Designing a minibinder against a DUF3168 domain-containing protein

The target is a DUF3168 domain-containing protein. Its site spans a helix near the N-terminus, a short strand and neighbouring loops.

Target sequence: MADLQSALFSRLTTALSGSIGTRAYWSKVPQGAAMPYLRMQTVSDPRPEHLGGYDESRITRVQVDVFSRSYAEARAISESIISAVAQPATVAGVKFGRTKAEGPRDLGEDVEGVGYVHRLSLDLLAEHSLA

The binder has 84 residues and meets this site with its first two helices.

Starting binder: SRQEEVVDRFQTLLDAIFSLLLKIEENPKAKKFSSEYMRKFIDIVQAFQNAAADGSMSEEQKREIWRQIMRLKNALERILEEAQ

Computed backbone of the complex, before any changes:
Amino acid sequence: MADLQSALFSRLTTALSGSIGTRAYWSKVPQGAAMPYLRMQTVSDPRPEHLGGYDESRITRVQVDVFSRSYAEARAISESIISAVAQPATVAGVKFGRTKAEGPRDLGEDVEGVGYVHRLSLDLLAEHSLA
Amino acid sequence: SRQEEVVDRFQTLLDAIFSLLLKIEENPKAKKFSSEYMRKFIDIVQAFQNAAADGSMSEEQKREIWRQIMRLKNALERILEEAQ
Repeated sequence: MADLQSALFSRLTTALSGSIGTRAYWSKVPQGAAMPYLRMQTVSDPRPEHLGGYDESRITRVQVDVFSRSYAEARAISESIISAVAQPATVAGVKFGRTKAEGPRDLGEDVEGVGYVHRLSLDLLAEHSLA
Repeated sequence: SRQEEVVDRFQTLLDAIFSLLLKIEENPKAKKFSSEYMRKFIDIVQAFQNAAADGSMSEEQKREIWRQIMRLKNALERILEEAQ
């Protein structure tokens, strides 16, 4: 069944496979996952203000965090995400409009047992509907 | 560590299976299966990440995830084979 989670996963991993492979995780991250990787979280999924204008389409706000040991790598990945979602596309049965990206926000921190981990956080406003 | 090695092994398998999904998307005869199998793939990824998020995976969890991975891999290979 087509849905936003699988379609966005596909879109981002296709664009970023050379850097993250398929290490794009919804909500939870496996303990011990190799960096770089993405964590994706739905922040809000509001209904359209008027159903008549957007009966089958809605905008979901998705937070995408890029985790890396390298700032330059995290930055490049964040820029690739912004580029990958900028134009309309149909992916895995989902029709995306132009996706607005907000950020990135630099939320890096020292992690016990690991050292400093860069975290660049984007909010994607993903307009989508079933294709 | 052992957890890191287990996670790396499963992740490597998932990466390889994703390349098959990309081949399905690129093949006109197979692409009609793309959304269905992408959902199945993400379900396995989610099962894997949930099993590995709270600590070391149990032997039962490893067997179940491995079984799901192999089932998907075999299905994708058959689809691509029939589409040739």

All structures and binding effects here are computed, not measured. Each step makes two substitutions in the incumbent, the best binder so far, and is compared with it.

1. What follows from changing glutamine 11 to leucine and asparagine 50 to aspartate? Predicted affinity decreases sharply. No reliable complex emerges, so the new contacts are unknown. Binder Gln11 hydrogen-bonds to target Thr22 and Tyr25, which leucine's side chain cannot do, whereas binder Asn50 only grazes target Lys28. The lost bonds are the likelier cause, and the starting design stays.

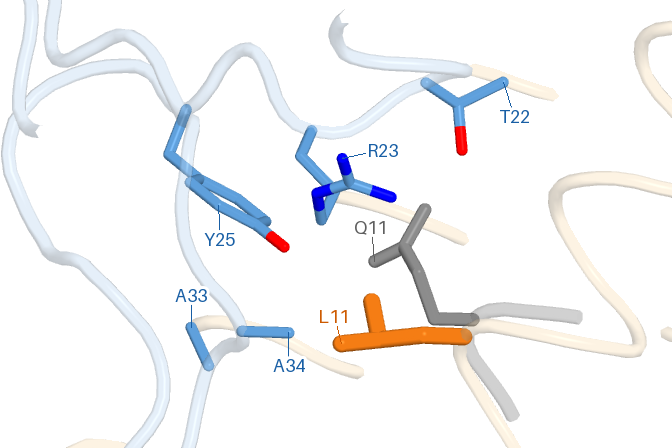
Glutamine 11 to leucine near target Thr22, Arg23 and Tyr25, with the old side chain gray, the new orange and target residues blue. In every panel, a dashed line is a polar contact in that particular model; the text goes by what most predictions agree on, which may be fewer bonds.

2. How does the binder fare with methionine 38 to threonine and glycine 55 to tyrosine? The pair is predicted to weaken binding and is dropped. Methionine lies against Ser6, Phe9 and Ser10 of the target helix, while the shorter threonine only brushes the serines. In the binder's loop, Tyr55 lacks glycine's backbone hydrogen bond to target Gln31. Either loss could matter.

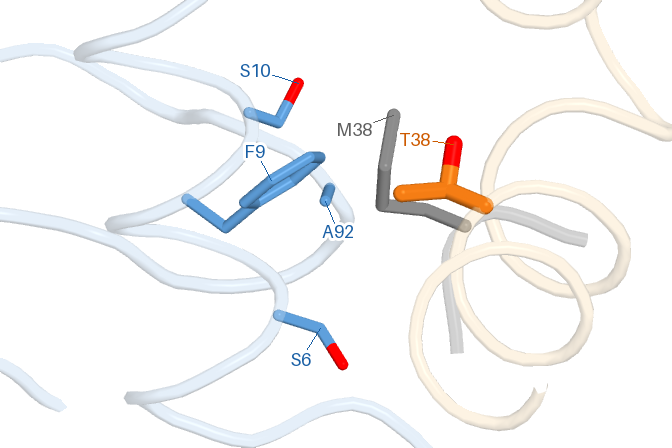
Methionine 38 to threonine beside target Ser6, Phe9 and Ser10.

3. What comes of valine 45 to glutamine with alanine 47 to glutamate? The modelled interface improves, making this the incumbent. In the binder's second helix, valine touches only target Tyr25. Glutamine keeps that contact, reaches target Phe9 and hydrogen-bonds to the backbone of target Thr22. Position 47 has no lasting contact in either form, so the longer, polar Gln45 is the probable source of the gain.

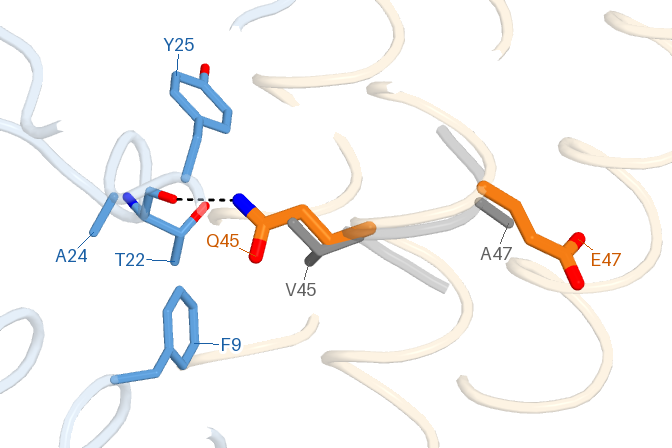
Valine 45 to glutamine and alanine 47 to glutamate, with target Phe9, Thr22, Ala24 and Tyr25.

4. What about aspartate 15 to glutamine and phenylalanine 41 to tyrosine? These are predicted to destabilize the complex severely and are discarded. No dependable binding arrangement is found. Binder Asp15 hydrogen-bonds to the side chain and backbone of target Thr22, and binder Phe41 rests on target Phe9 and Thr22. A longer side chain at 15 or an added hydroxyl at 41 may disturb this close fit.

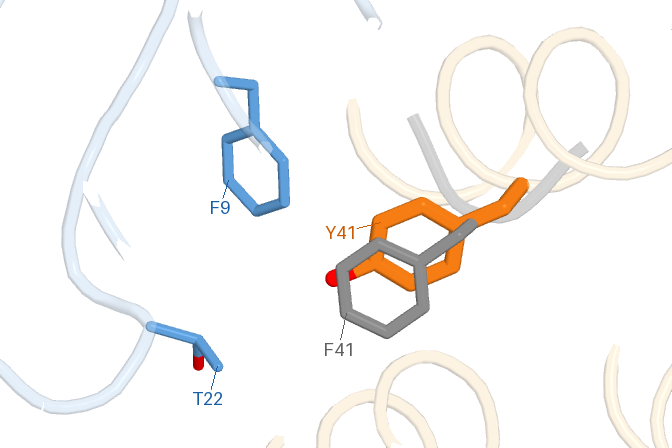
Phenylalanine 41 to tyrosine beside target Phe9 and Thr22.

5. Where do phenylalanine 18 to serine and glutamine 46 to valine lead? Predicted affinity decreases greatly, and the incumbent stands. From the binder's first helix, Phe18 covers target Phe9, Thr13 and Thr22, whereas serine scarcely reaches Thr22. Valine gives up only faint contacts with target Gln5 and Trp26, so losing the ring's nonpolar surface probably costs more.

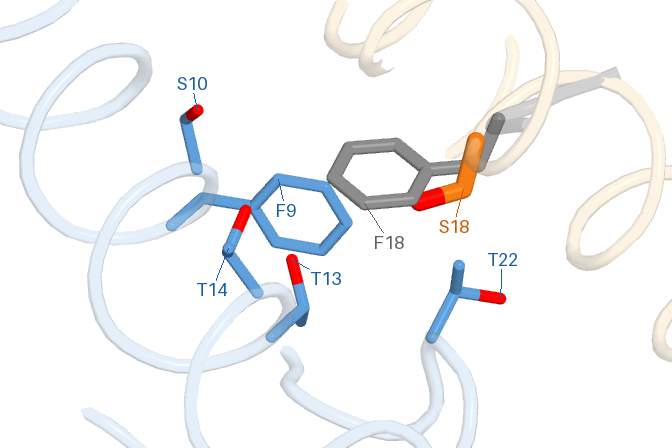
Phenylalanine 18 to serine near target Phe9, Thr13 and Thr22.

6. What is the effect of phenylalanine 48 to isoleucine and asparagine 50 to threonine? Predicted affinity is essentially unchanged, so neither is adopted. Isoleucine sits on target Pro30 as phenylalanine does, suggesting that this contact needs no aromatic ring. Threonine loses only a glancing touch on target Lys28.

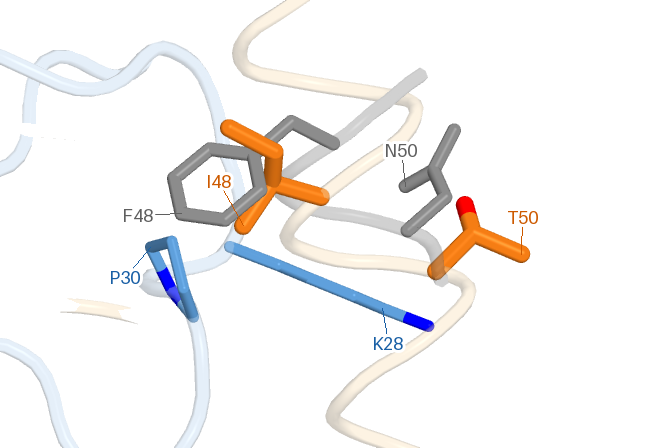
Phenylalanine 48 to isoleucine and asparagine 50 to threonine, with target Lys28 and Pro30.

7. What happens with methionine 38 to alanine and phenylalanine 41 to alanine? The modelled interface deteriorates drastically, and both are rejected. The binder has no convincing placement. The original side chains together cover target Ser6, Phe9, Ser10 and Thr22, and two methyl groups presumably leave that surface exposed.

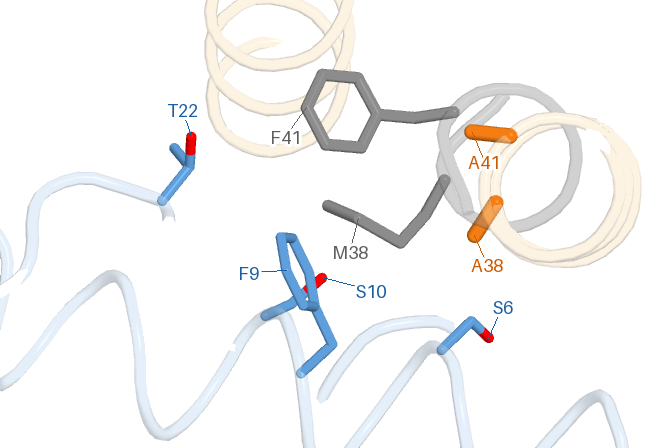
Methionine 38 and phenylalanine 41 to alanine, near target Ser6, Phe9, Ser10 and Thr22.

8. How do phenylalanine 18 to histidine and alanine 52 to histidine play out? They are predicted to diminish binding greatly and are not kept. The resulting structure is too uncertain to read. Histidine brings polarity to the patch around target Phe9. It may also be too bulky in place of binder Ala52, which nestles against target Pro30 and shares a backbone hydrogen bond with target Gln31.

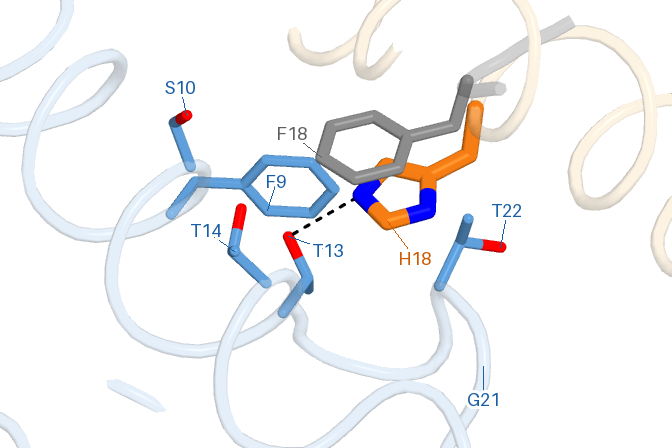
Phenylalanine 18 to histidine near target Phe9, Thr13 and Thr22.

9. What results from serine 35 to tyrosine and glutamine 49 to phenylalanine? A large decrease in predicted affinity leaves the incumbent in place. Binder Phe49 still touches target Tyr25 and Pro30 but cannot make glutamine's hydrogen bonds to the backbone of target Trp26 and Lys28. Binder Tyr35 trades packing on target Ala2 and Ala92 for a hydrogen bond to Ala2's backbone. Binder Met38 and Phe41 also lose contacts, hinting that the added bulk shifts the helix.

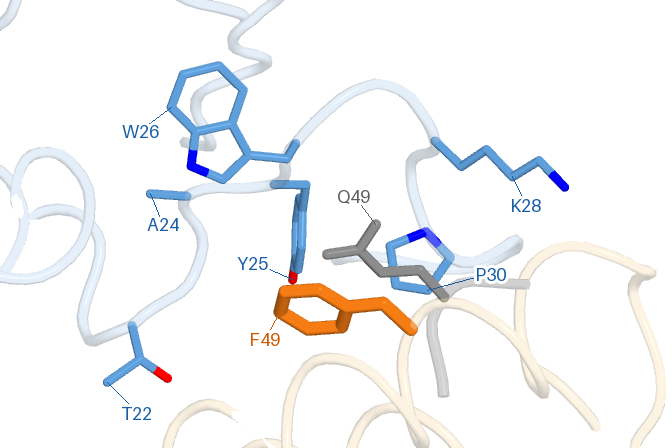
Glutamine 49 to phenylalanine near target Tyr25, Trp26, Lys28 and Pro30.

10. How does leucine 22 to glutamine with asparagine 50 to aspartate turn out? This pair is predicted to strengthen binding and is carried forward. Binder Asp50 turns a marginal contact with target Lys28 into a salt bridge, plausibly the main benefit. Binder Gln22 only skims target Thr14, where leucine packs, while binder Phe18 gains target Ser10. Since Asp50 is accommodated here, Leu11 looks more responsible for step 1.

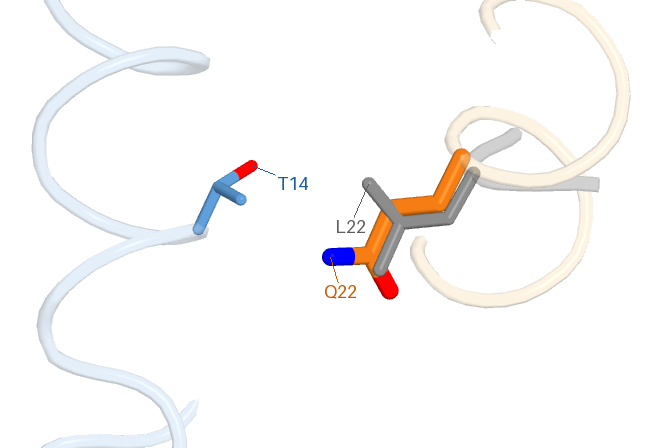
Leucine 22 to glutamine beside target Thr14.

11. What do phenylalanine 18 to histidine and glutamate 25 to leucine bring? The complex is predicted to be strongly destabilized, so the incumbent remains. Histidine hydrogen-bonds to target Thr13 but loses target Phe9 and Ser10. Binder Leu25 forfeits glutamate's hydrogen bond to the backbone of target Ala92. The new polar bond apparently cannot offset these losses.

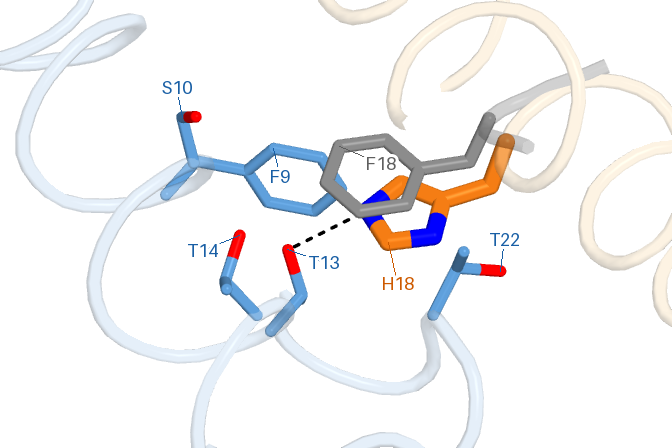
Phenylalanine 18 to histidine with target Phe9, Ser10, Thr13 and Thr22.

12. What follows aspartate 15 to threonine and aspartate 54 to histidine? The modelled interface deteriorates, and the pair is set aside. Threonine retains a hydrogen bond to target Thr22 but loses aspartate's bond to that residue's backbone and its contact with target Gly21. Loop position 54 hardly meets the target in either form, which points to position 15.

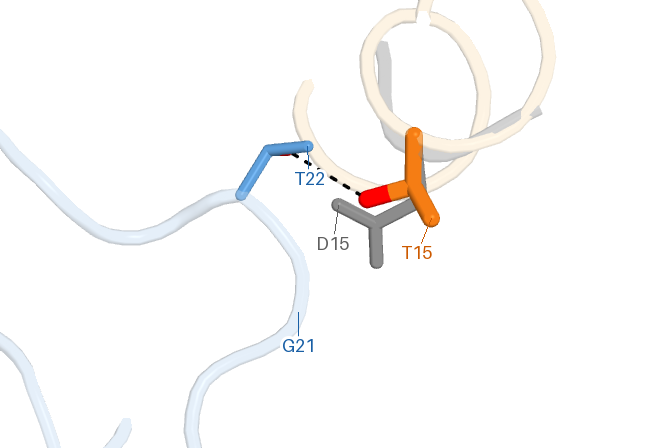
Aspartate 15 to threonine beside target Gly21 and Thr22.

13. How does the design respond to glutamine 3 to phenylalanine and valine 7 to proline? Binding is predicted to weaken considerably, and neither is retained. The hydrogen bond from binder Gln3 to target Gln31's backbone disappears, as does valine's packing on target Pro30. Binder Glu4 and Ala52 also lose contacts with that loop. Proline, lacking a backbone NH, may distort the first helix.

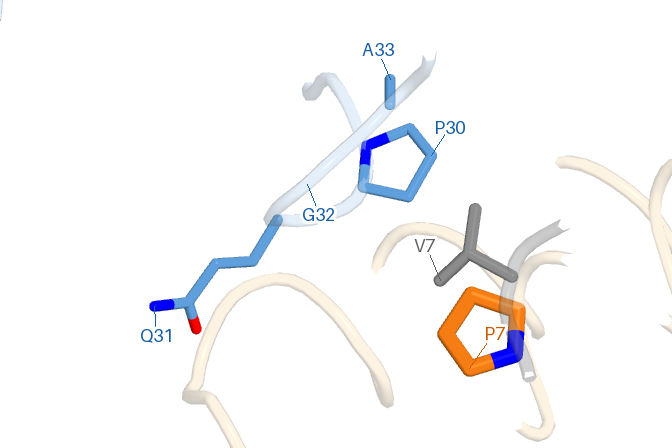
Valine 7 to proline near target Pro30, Gln31 and Gly32.

14. What comes of glutamate 4 to lysine and glutamine 11 to aspartate? Predicted affinity decreases, so the incumbent holds. Lysine touches target Gly32 just as glutamate does. Aspartate keeps glutamine's contacts with target Arg23 and Tyr25 but misses the hydrogen bond to Thr22, perhaps because it is shorter or cannot donate one.

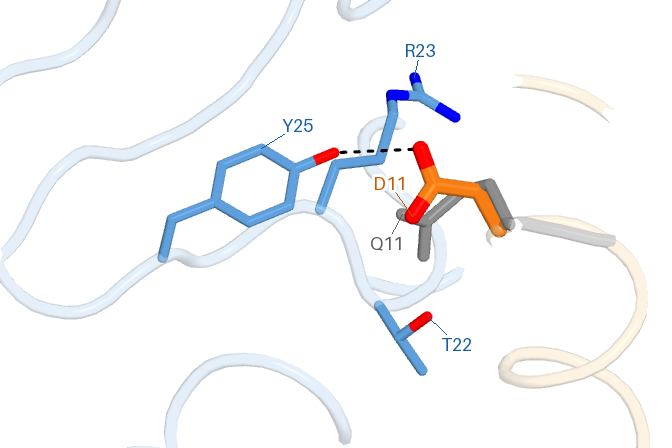
Glutamine 11 to aspartate beside target Thr22, Arg23 and Tyr25.

15. And valine 7 to histidine with glutamine 11 to glutamate? These are predicted to diminish binding sharply and are abandoned. No trustworthy complex forms in the model. Glutamate matches glutamine's length but, like leucine and aspartate, lacks its hydrogen-donating amide. Histidine may also crowd target Pro30, so the cause remains uncertain.

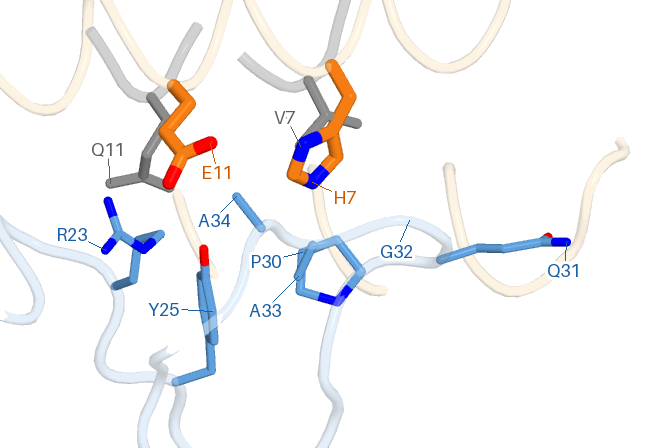
Valine 7 to histidine and glutamine 11 to glutamate, near target Arg23, Tyr25 and Pro30.

16. What happens with glutamate 25 to leucine and alanine 53 to arginine? The modelled interface deteriorates markedly, and the incumbent is unchanged. Alanine lightly touches the target loop, whereas arginine puts a positive charge against target Lys28, probably causing repulsion. Binder Leu25 again loses the bond to target Ala92's backbone and may contribute.

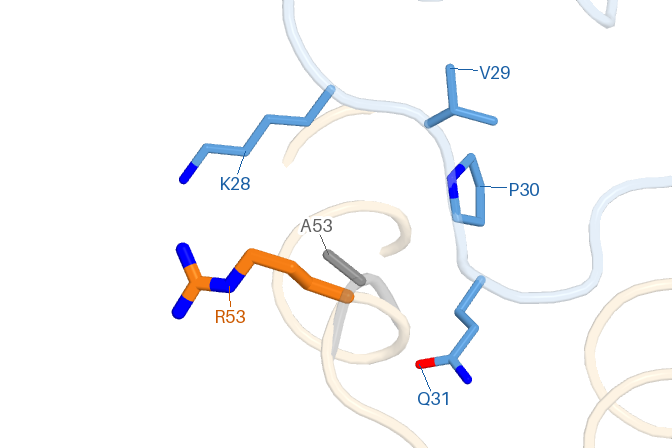
Alanine 53 to arginine near target Lys28, Val29, Pro30 and Gln31.

17. How do serine 35 to alanine and glutamine 49 to serine fare? They are predicted to boost binding, and this design becomes the incumbent. Alanine preserves the contact with target Ala2. Binder Ser49 gives up target Tyr25 and Trp26 but still touches target Lys28 and Pro30 and hydrogen-bonds to Lys28's backbone. Binder Arg39 gains packing on target Asp3. Smaller side chains may seat the helix better, though the contacts do not clearly explain the gain.

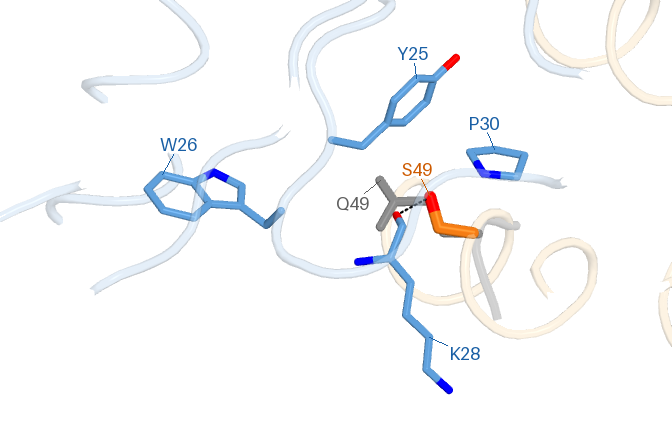
Glutamine 49 to serine with target Tyr25, Trp26, Lys28 and Pro30.

18. What is the effect of phenylalanine 10 to tyrosine and isoleucine 42 to valine? Predicted affinity stays about level, and the incumbent is retained. Binder position 10 makes no persistent target contact either way. Valine keeps target Ser6 and Phe9 but loses Trp26, which binder Gln46 now contacts, possibly compensating.

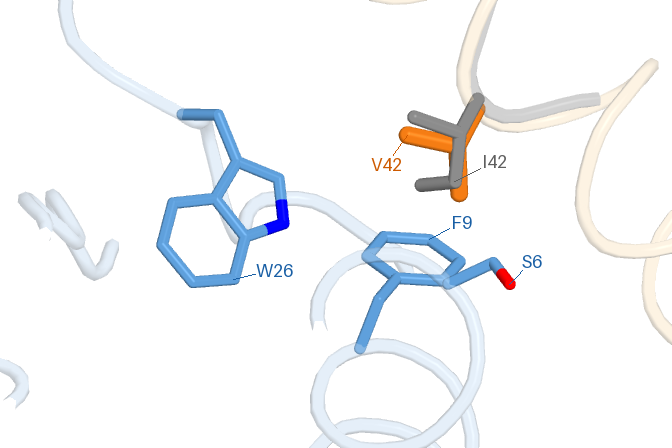
Isoleucine 42 to valine beside target Ser6, Phe9 and Trp26.

The best design comes from step 17 and carries Gln22, Ala35, Gln45, Glu47, Ser49 and Asp50. Its interface is modelled with confidence, and its predicted affinity is far above that of the starting binder.

Final binder: SRQEEVVDRFQTLLDAIFSLLQKIEENPKAKKFSAEYMRKFIDIQQEFSDAAADGSMSEEQKREIWRQIMRLKNALERILEEAQ

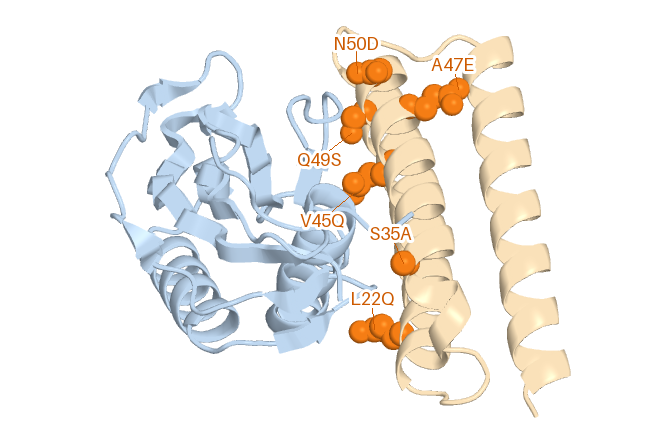
The final complex, with the target pale blue, the binder pale orange and side chains that differ from the start as orange spheres.

Because substitutions come in pairs, preferences at single positions are inferences. The predictions favor nonpolar cover around target Phe9 from binder Phe18, Met38, Phe41 and isoleucine or valine at 42. Beside this, they favor hydrogen bonds to target Thr22 from binder Gln11, Asp15 and Gln45.

Around target Pro30, the preferred binder has Val7, phenylalanine or isoleucine at 48, and small residues at 49, 52 and 53, with Gln3, Ala52 and Gly55 hydrogen-bonding to target Gln31. Binder Asp50 and Arg39 complement the charges of target Lys28 and Asp3, and a small residue at 35 suits target Ala2.

The predictions argue against shrinking 18, 38 or 41 or making them more polar, replacing Gln11, Asp15 or Glu25, adding bulk at 35, 49 or 52, putting proline in the first helix, and bringing positive charge near target Lys28.